# Nanobody variants against the tail terminator

Target, the tail terminator: MEAPITFPDVERLIIDNLKFRSEFAGVEIDNRPAADFDGKRKAVLVSRTGGAWVDDLHLDQPLVELEVYGPDKTAAHALSLLVRTALLQLRGTVYGSAVVHDVVETEAVRWFPDFNRPGANRYRTTVWLALRPVS

Starting nanobody (both chains are numbered sequentially): QVQLQESGGGLVQPGGSLRLSCAASGLTYRANGMSWYRQAPGKERELVATTFSGFDLIQYADSVKGRFTISRDNAKNTVSLQMNSLKPEDTAVYYCNLYAVRGRDEEEYWGQGTQVTVSS

Co-folded model of the target and the binder:
Amino acid sequence: MEAPITFPDVERLIIDNLKFRSEFAGVEIDNRPAADFDGKRKAVLVSRTGGAWVDDLHLDQPLVELEVYGPDKTAAHALSLLVRTALLQLRGTVYGSAVVHDVVETEAVRWFPDFNRPGANRYRTTVWLALRPVS
Amino acid sequence: QVQLQESGGGLVQPGGSLRLSCAASGLTYRANGMSWYRQAPGKERELVATTFSGFDLIQYADSVKGRFTISRDNAKNTVSLQMNSLKPEDTAVYYCNLYAVRGRDEEEYWGQGTQVTVSS
Repeated sequence: MEAPITFPDVERLIIDNLKFRSEFAGVEIDNRPAADFDGKRKAVLVSRTGGAWVDDLHLDQPLVELEVYGPDKTAAHALSLLVRTALLQLRGTVYGSAVVHDVVETEAVRWFPDFNRPGANRYRTTVWLALRPVS
Repeated sequence: QVQLQESGGGLVQPGGSLRLSCAASGLTYRANGMSWYRQAPGKERELVATTFSGFDLIQYADSVKGRFTISRDNAKNTVSLQMNSLKPEDTAVYYCNLYAVRGRDEEEYWGQGTQVTVSS
């Protein structure tokens, strides 16, 4: 058995890619909310919620949830559609020791109320990625 | 509800061939992986081959490369494992495994297994 392959943090992969894009200028993109975040401004939260890392396959297949906020419902929805497009465009990108082989949308953009932040506007989408080693 | 049924196991001489099949019912298909694992007596279950239809990706354990071929029939919701040039060390119970993602939920299913015995 060869030693396990180390894959990069997929949350960082997505955050770094999205922050690079001009359509997200002024959007807070992170894997945790700011300390006083009330959910009423443009933001994207990136969370790995699952997916198997199989040592013998040299593959990571993370399941990633994107939460998208805006100052009103229309703005949050519009931003979520831009996020969806950007996620699908990750295919073929290289990040550290990995290449994004594929990205599959498993949950379409949907309204997802944030009961911990009254009056916030949140949409959610979920993607499943295949990460392979560069070589 | 997804159920997996393996078939095609049996007794074969060294150098022989067998074809395993796994039929999945209760369909959960968009982006999923179907795999074959095996477990010999007294050993841990090990991966043999996998296919990810959602990613168009196929991978094999080093010990079976060139001898085993995994294939998938999406119309029949089956995955098959063609095993050629069989060796005594391939003797094991072979298990079908399905990994599926529906929305934000992950699901994993196992078949009951089928015995493969390679012996003269």

All structures and binding outcomes described here were computed rather than measured.

## 1. F55Q

Binder F55, in CDR2, packed against target D102, V104, W128, L129 and A130. Carrying F55Q, the binder was predicted to interact more weakly than the parent (the best design so far, here the starting one). No reliable pose emerged. Glutamine probably covered this largely nonpolar patch less well than a phenyl ring.

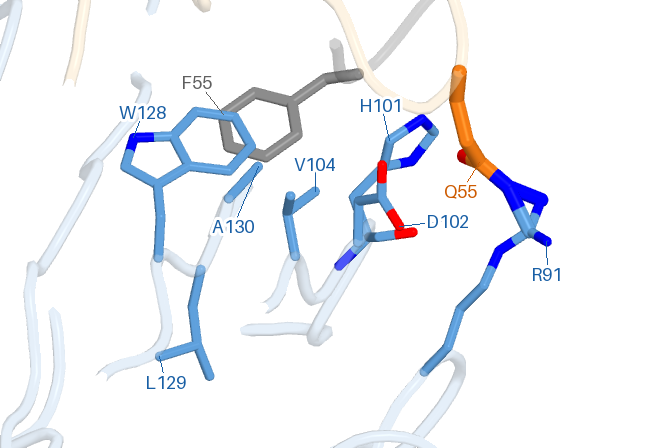
F55Q near target D102, V104 and W128, with the old side chain gray, the new one orange and target residues blue. Dashes in these pictures mark polar contacts in a single prediction; the text counts only contacts that most of the models share.

## 2. G54N

Binder G54, in CDR2, only grazed target D102 and V104. Relative to the parent, G54N was predicted to bind far worse. Its placement was uncertain, but a polar amide may have been poorly suited to the surface around target V104.

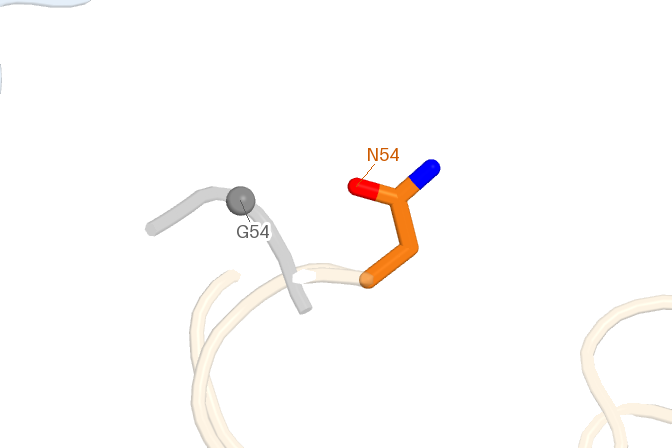
G54N laid onto the parent's pose, with no target residue close enough to be drawn.

## 3. F55W

F55W enlarged the binder ring lying against target D102, V104 and W128 to A130. The mutation was expected to leave the strength of the complex about unchanged, and was not kept. Tryptophan retained those contacts and also reached target Q61, suggesting that phenylalanine already supplied the useful packing.

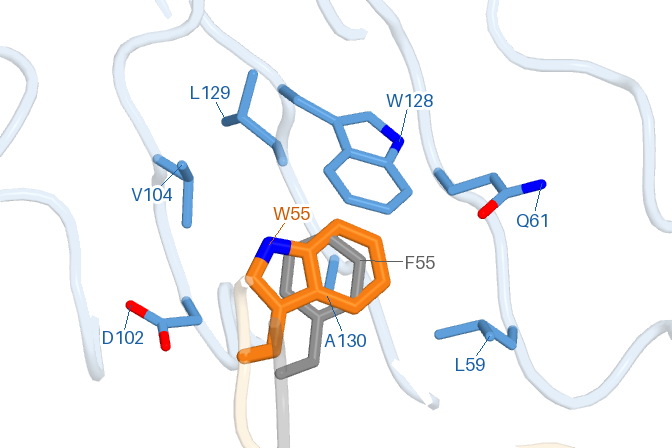
F55W with target Q61, D102, V104 and W128.

## 4. G54V

G54V put a branched, nonpolar side chain on the binder glycine that skimmed target D102 and V104. The variant was predicted to bind far better and became the parent. Valine packed against target V104 and W128, probably burying hydrophobic surface that glycine left open and that polar asparagine did not suit.

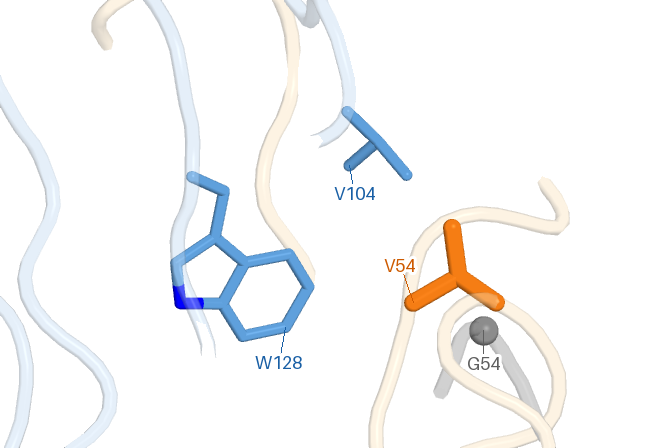
G54V with target V104 and W128.

## 5. G103T

Binder G103, in CDR3, hydrogen-bonded through its backbone to target T106, including a bond between the two main chains. In the prediction, G103T left the binder much less able to hold the target. No dependable pose was found. A branched side chain may have obstructed the close approach these bonds required.

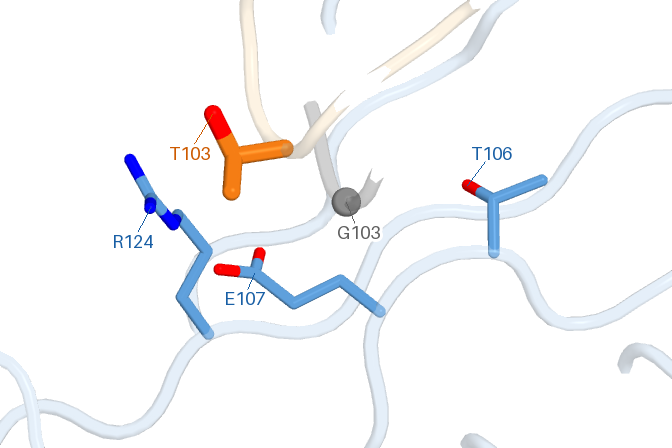
G103T with target T106, E107 and R124.

## 6. E106F

Binder E106, in CDR3, lay against target G50 and L63 and hydrogen-bonded to the backbone of target G51. Carrying E106F, the binder formed a far weaker predicted interaction than the parent. The complex could not be modelled with confidence. A phenyl ring cannot replace that hydrogen bond, which may explain the loss.

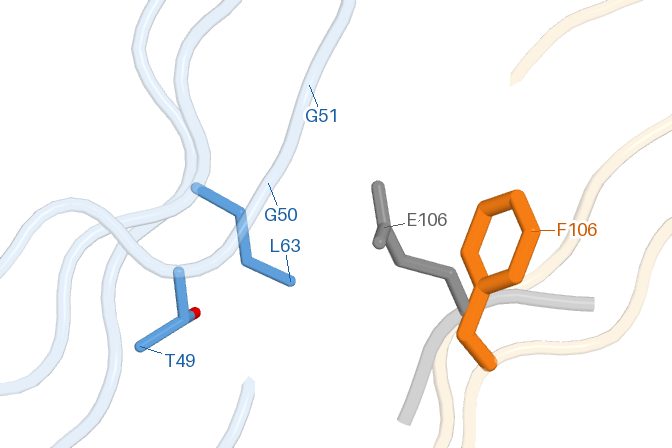
E106F laid onto the parent's pose near target G50, G51 and L63.

## 7. Q59V

Binder Q59, in CDR2, packed against target L57 and hydrogen-bonded to its backbone. Relative to the parent, Q59V was predicted to bind far worse. Its position on the target was unresolved. Valine is shorter and lacks an amide, so it probably sacrificed both reach and polar bonding.

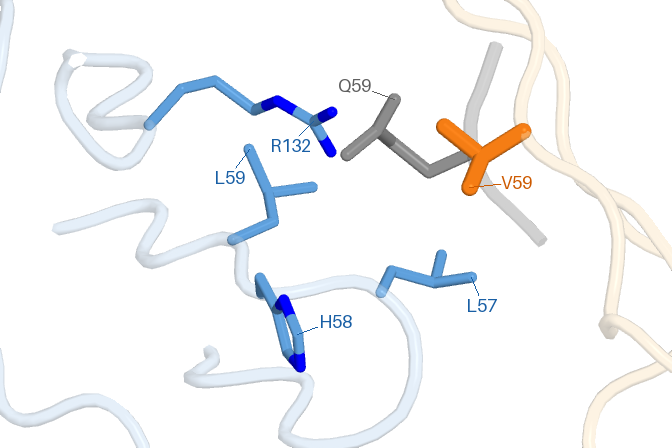
Q59V with target L57, H58, L59 and R132.

## 8. F52T

Binder F52, in CDR2, rested against target L59, Q61 and W128. F52T was expected to weaken the complex greatly. No convincing arrangement was obtained, and threonine was probably too small and polar to span the three residues.

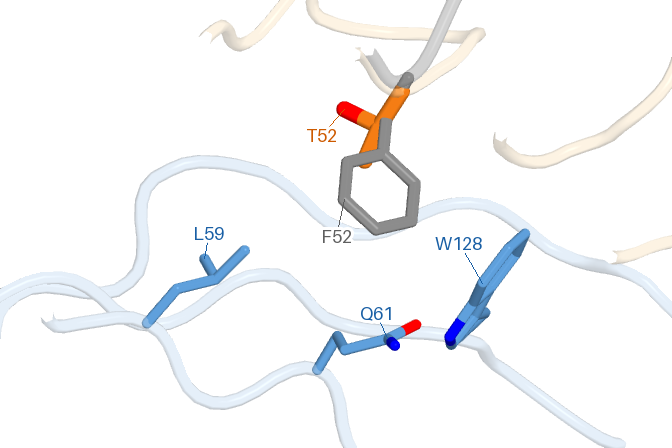
F52T laid onto the parent's pose near target L59, Q61 and W128.

## 9. E106Y

E106Y replaced the binder glutamate that contacted target G50 and L63 and bonded to the G51 backbone. Predicted binding was far worse than the parent's, with no trustworthy pose. Tyrosine can hydrogen-bond, but its rigid ring probably could not place the hydroxyl where the carboxylate had been.

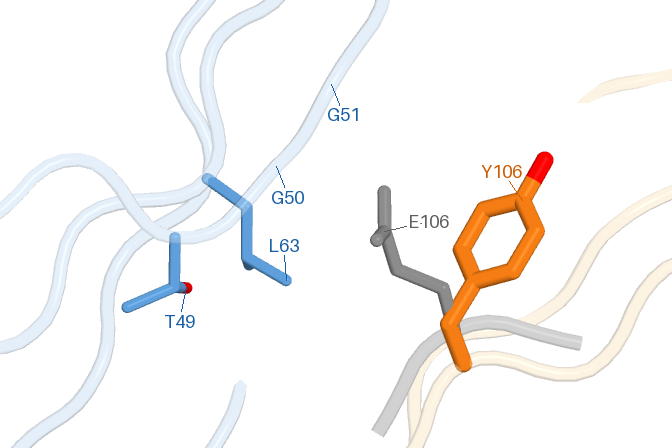
E106Y laid onto the parent's pose near target G50, G51 and L63.

## 10. F55Y

F55Y added a hydroxyl to binder F55, which still packed on target D102, V104 and W128 to A130, and in this parent also bonded through its backbone to target H101. The mutation made the binder much less adhesive in the prediction, and its pose was uncertain. Since the larger tryptophan had been tolerated, albeit before G54V, a poorly accommodated hydroxyl seemed a likelier cause than bulk alone.

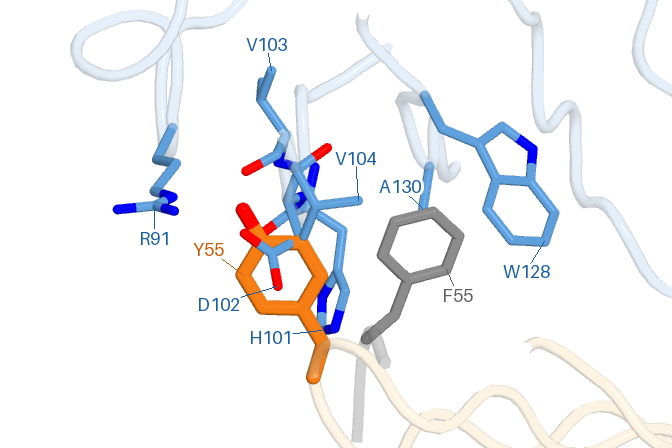
F55Y laid onto the parent's pose near target H101, D102, V104 and W128.

## 11. E106N

E106N substituted a shorter, neutral amide for the binder glutamate beside target G50, G51 and L63. Carrying it, the binder was predicted to interact far more weakly than the parent. No reliable complex resulted. Together with the aromatic replacements, this suggested that the site depended on glutamate's particular reach and carboxylate.

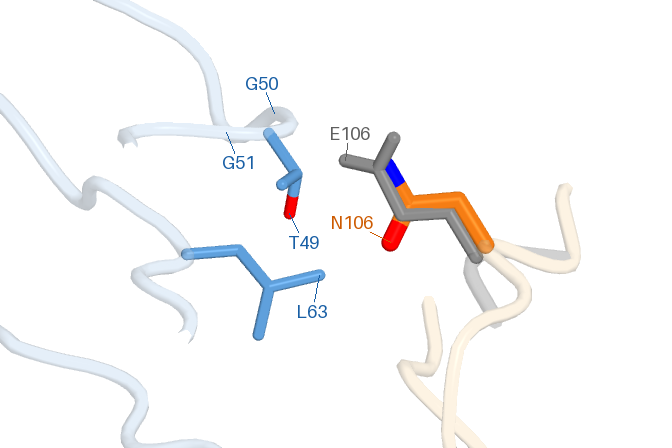
E106N laid onto the parent's pose near target G50, G51 and L63.

## 12. F55N

F55N removed the binder ring from the patch formed by target D102, V104 and W128 to A130. Relative to the parent, the variant was predicted to bind far worse, and could not be placed reliably. Like glutamine and tyrosine, asparagine presented a polar tip where a largely hydrophobic ring appeared to be preferred.

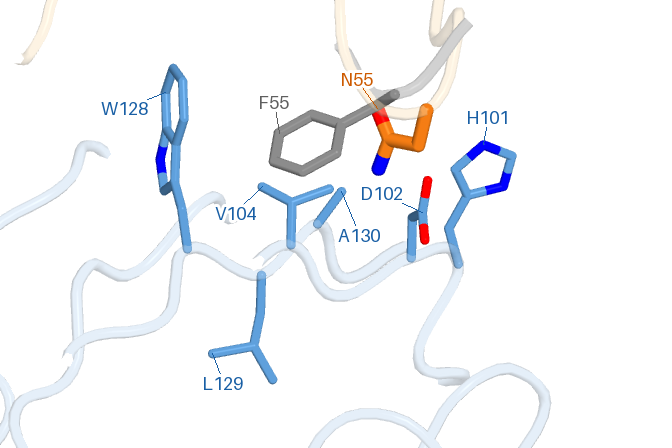
F55N laid onto the parent's pose near target D102, V104 and W128.

## 13. N32Y

Binder N32, in CDR1, made only marginal contact with target W128. N32Y was expected to strengthen the complex, and the variant became the parent.

Tyrosine was just as peripheral to target W128, but other contacts shifted. Binder R30 gained a hydrogen bond to the target E105 backbone, and binder A31 packed against target W128. The backbone bond to target H101 passed from binder F55 to D56, while binder T50 lost contact with target L57. The benefit was therefore probably indirect, perhaps through a repositioning of CDR1.

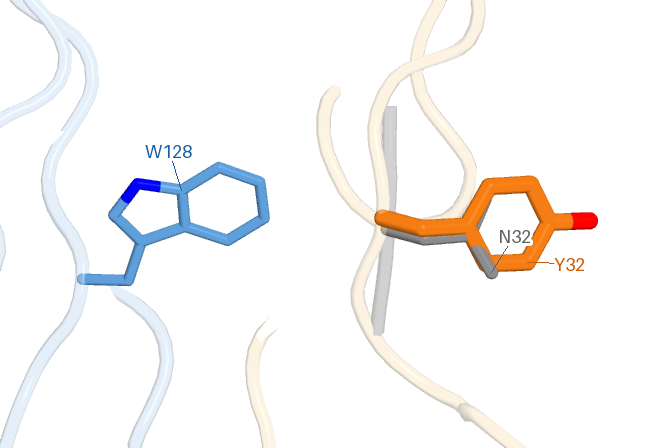
N32Y with target W128.

## 14. L57Q

Binder L57, in CDR2, packed against target L59, H101 and R132. L57Q was computed to bind far worse than the parent. Glutamine kept the contacts with target H101 and R132 but lost L59, suggesting that the hydrophobic contact between the two leucines mattered.

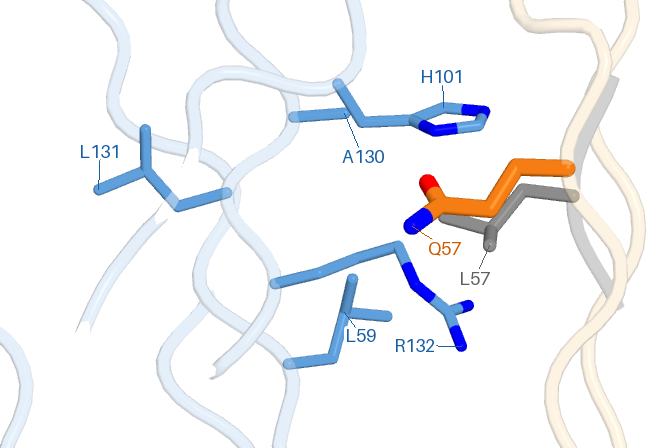
L57Q with target L59, H101 and R132.

## 15. G103A

G103A added a methyl group to the binder glycine whose backbone bonded to target T106. Its predicted hold on the target was about the same as the parent's, and glycine was retained. Alanine preserved the hydrogen bonds and added packing against target E107. The site apparently had room for a methyl, though not for threonine's branched side chain.

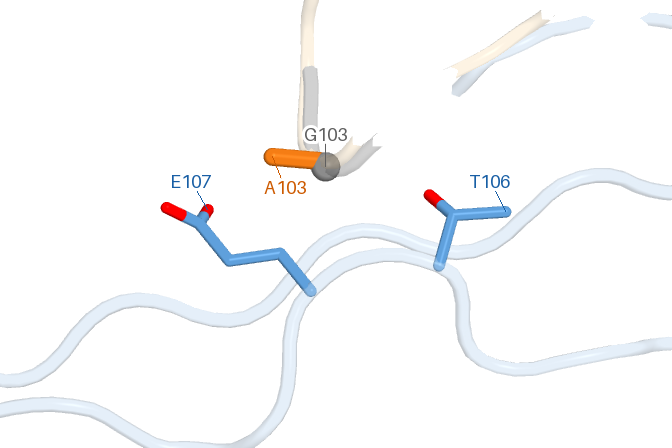
G103A with target T106 and E107.

## 16. A31D

Binder A31, in CDR1, packed against target W128. Carrying A31D, the binder formed a far weaker predicted interaction than the parent. No credible pose was recovered. Pressing a carboxylate against the indole ring probably cost hydration without supplying a compensating partner.

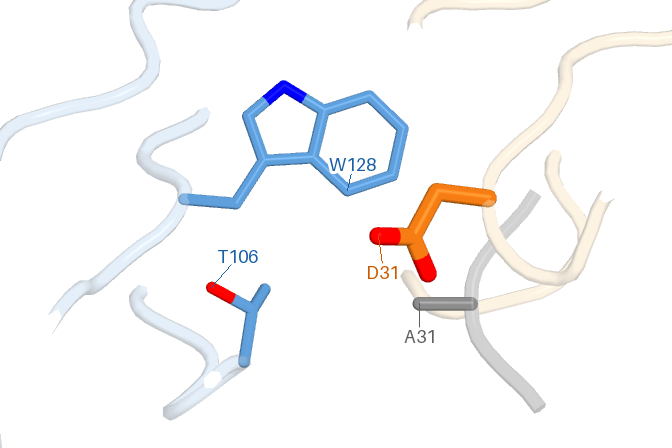
A31D with target T106 and W128.

## 17. Y99K

Binder Y99, in CDR3, also packed against target W128. Relative to the parent, Y99K was predicted to bind far worse. Lysine contacted target W53 instead, and binder R104 no longer packed against target R124. The loss of aromatic contact with target W128 was a likely cause.

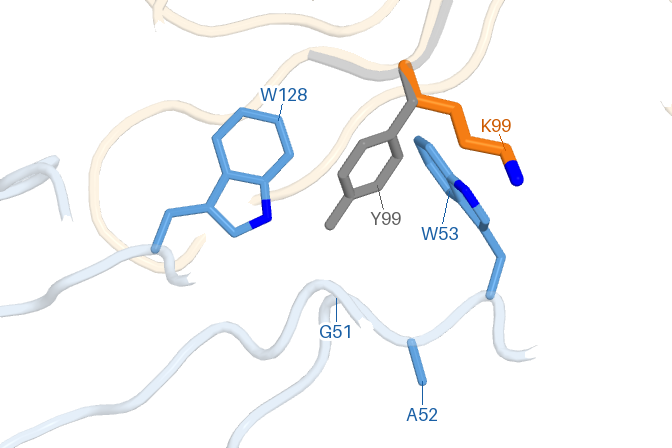
Y99K with target G51, A52, W53 and W128.

## Final design and the target's preferences

The best design was variant 13, carrying N32Y/G54V. It was predicted to bind far better than the starting nanobody, with a confidently modelled interface.

Final sequence: QVQLQESGGGLVQPGGSLRLSCAASGLTYRAYGMSWYRQAPGKERELVATTFSVFDLIQYADSVKGRFTISRDNAKNTVSLQMNSLKPEDTAVYYCNLYAVRGRDEEEYWGQGTQVTVSS

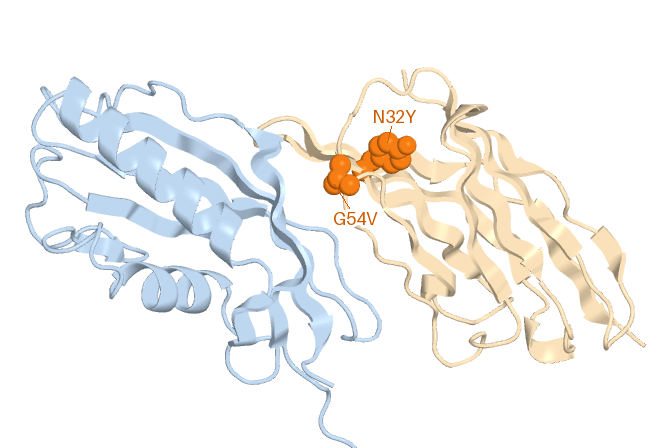
The final complex, with the target pale blue, the binder pale orange and the N32Y/G54V side chains as orange spheres.

The predictions favored hydrophobic coverage of target W128 and its neighbors V104, L59 and L63. Binder A31, F52, V54, F55, Y99 and V101 all met target W128, while binder L57 packed against target L59. The preferred binder side chains were small and nonpolar at 31, aliphatic at 54 and 57, and aromatic at 52, 55 and 99. Position 55 accepted phenylalanine or tryptophan, but not tyrosine. Tyrosine at 32 appeared to help indirectly.

Around this core, the predictions favored glycine or alanine at binder 103, preserving the backbone bonds to target T106, and glutamate at binder 106 for the target G51 backbone. Glutamine was preferred over valine at binder 59, although in the final model it packed against target L59 rather than bonding to L57. The salt bridge from binder R104 to target E65 persisted despite the nearby positive charge of target R124, but that position was not varied.

The changes to avoid, according to the predictions, were polar or charged substitutions in the hydrophobic core, a branched side chain at binder 103, and replacement of binder E106 by an aromatic ring or a shorter amide.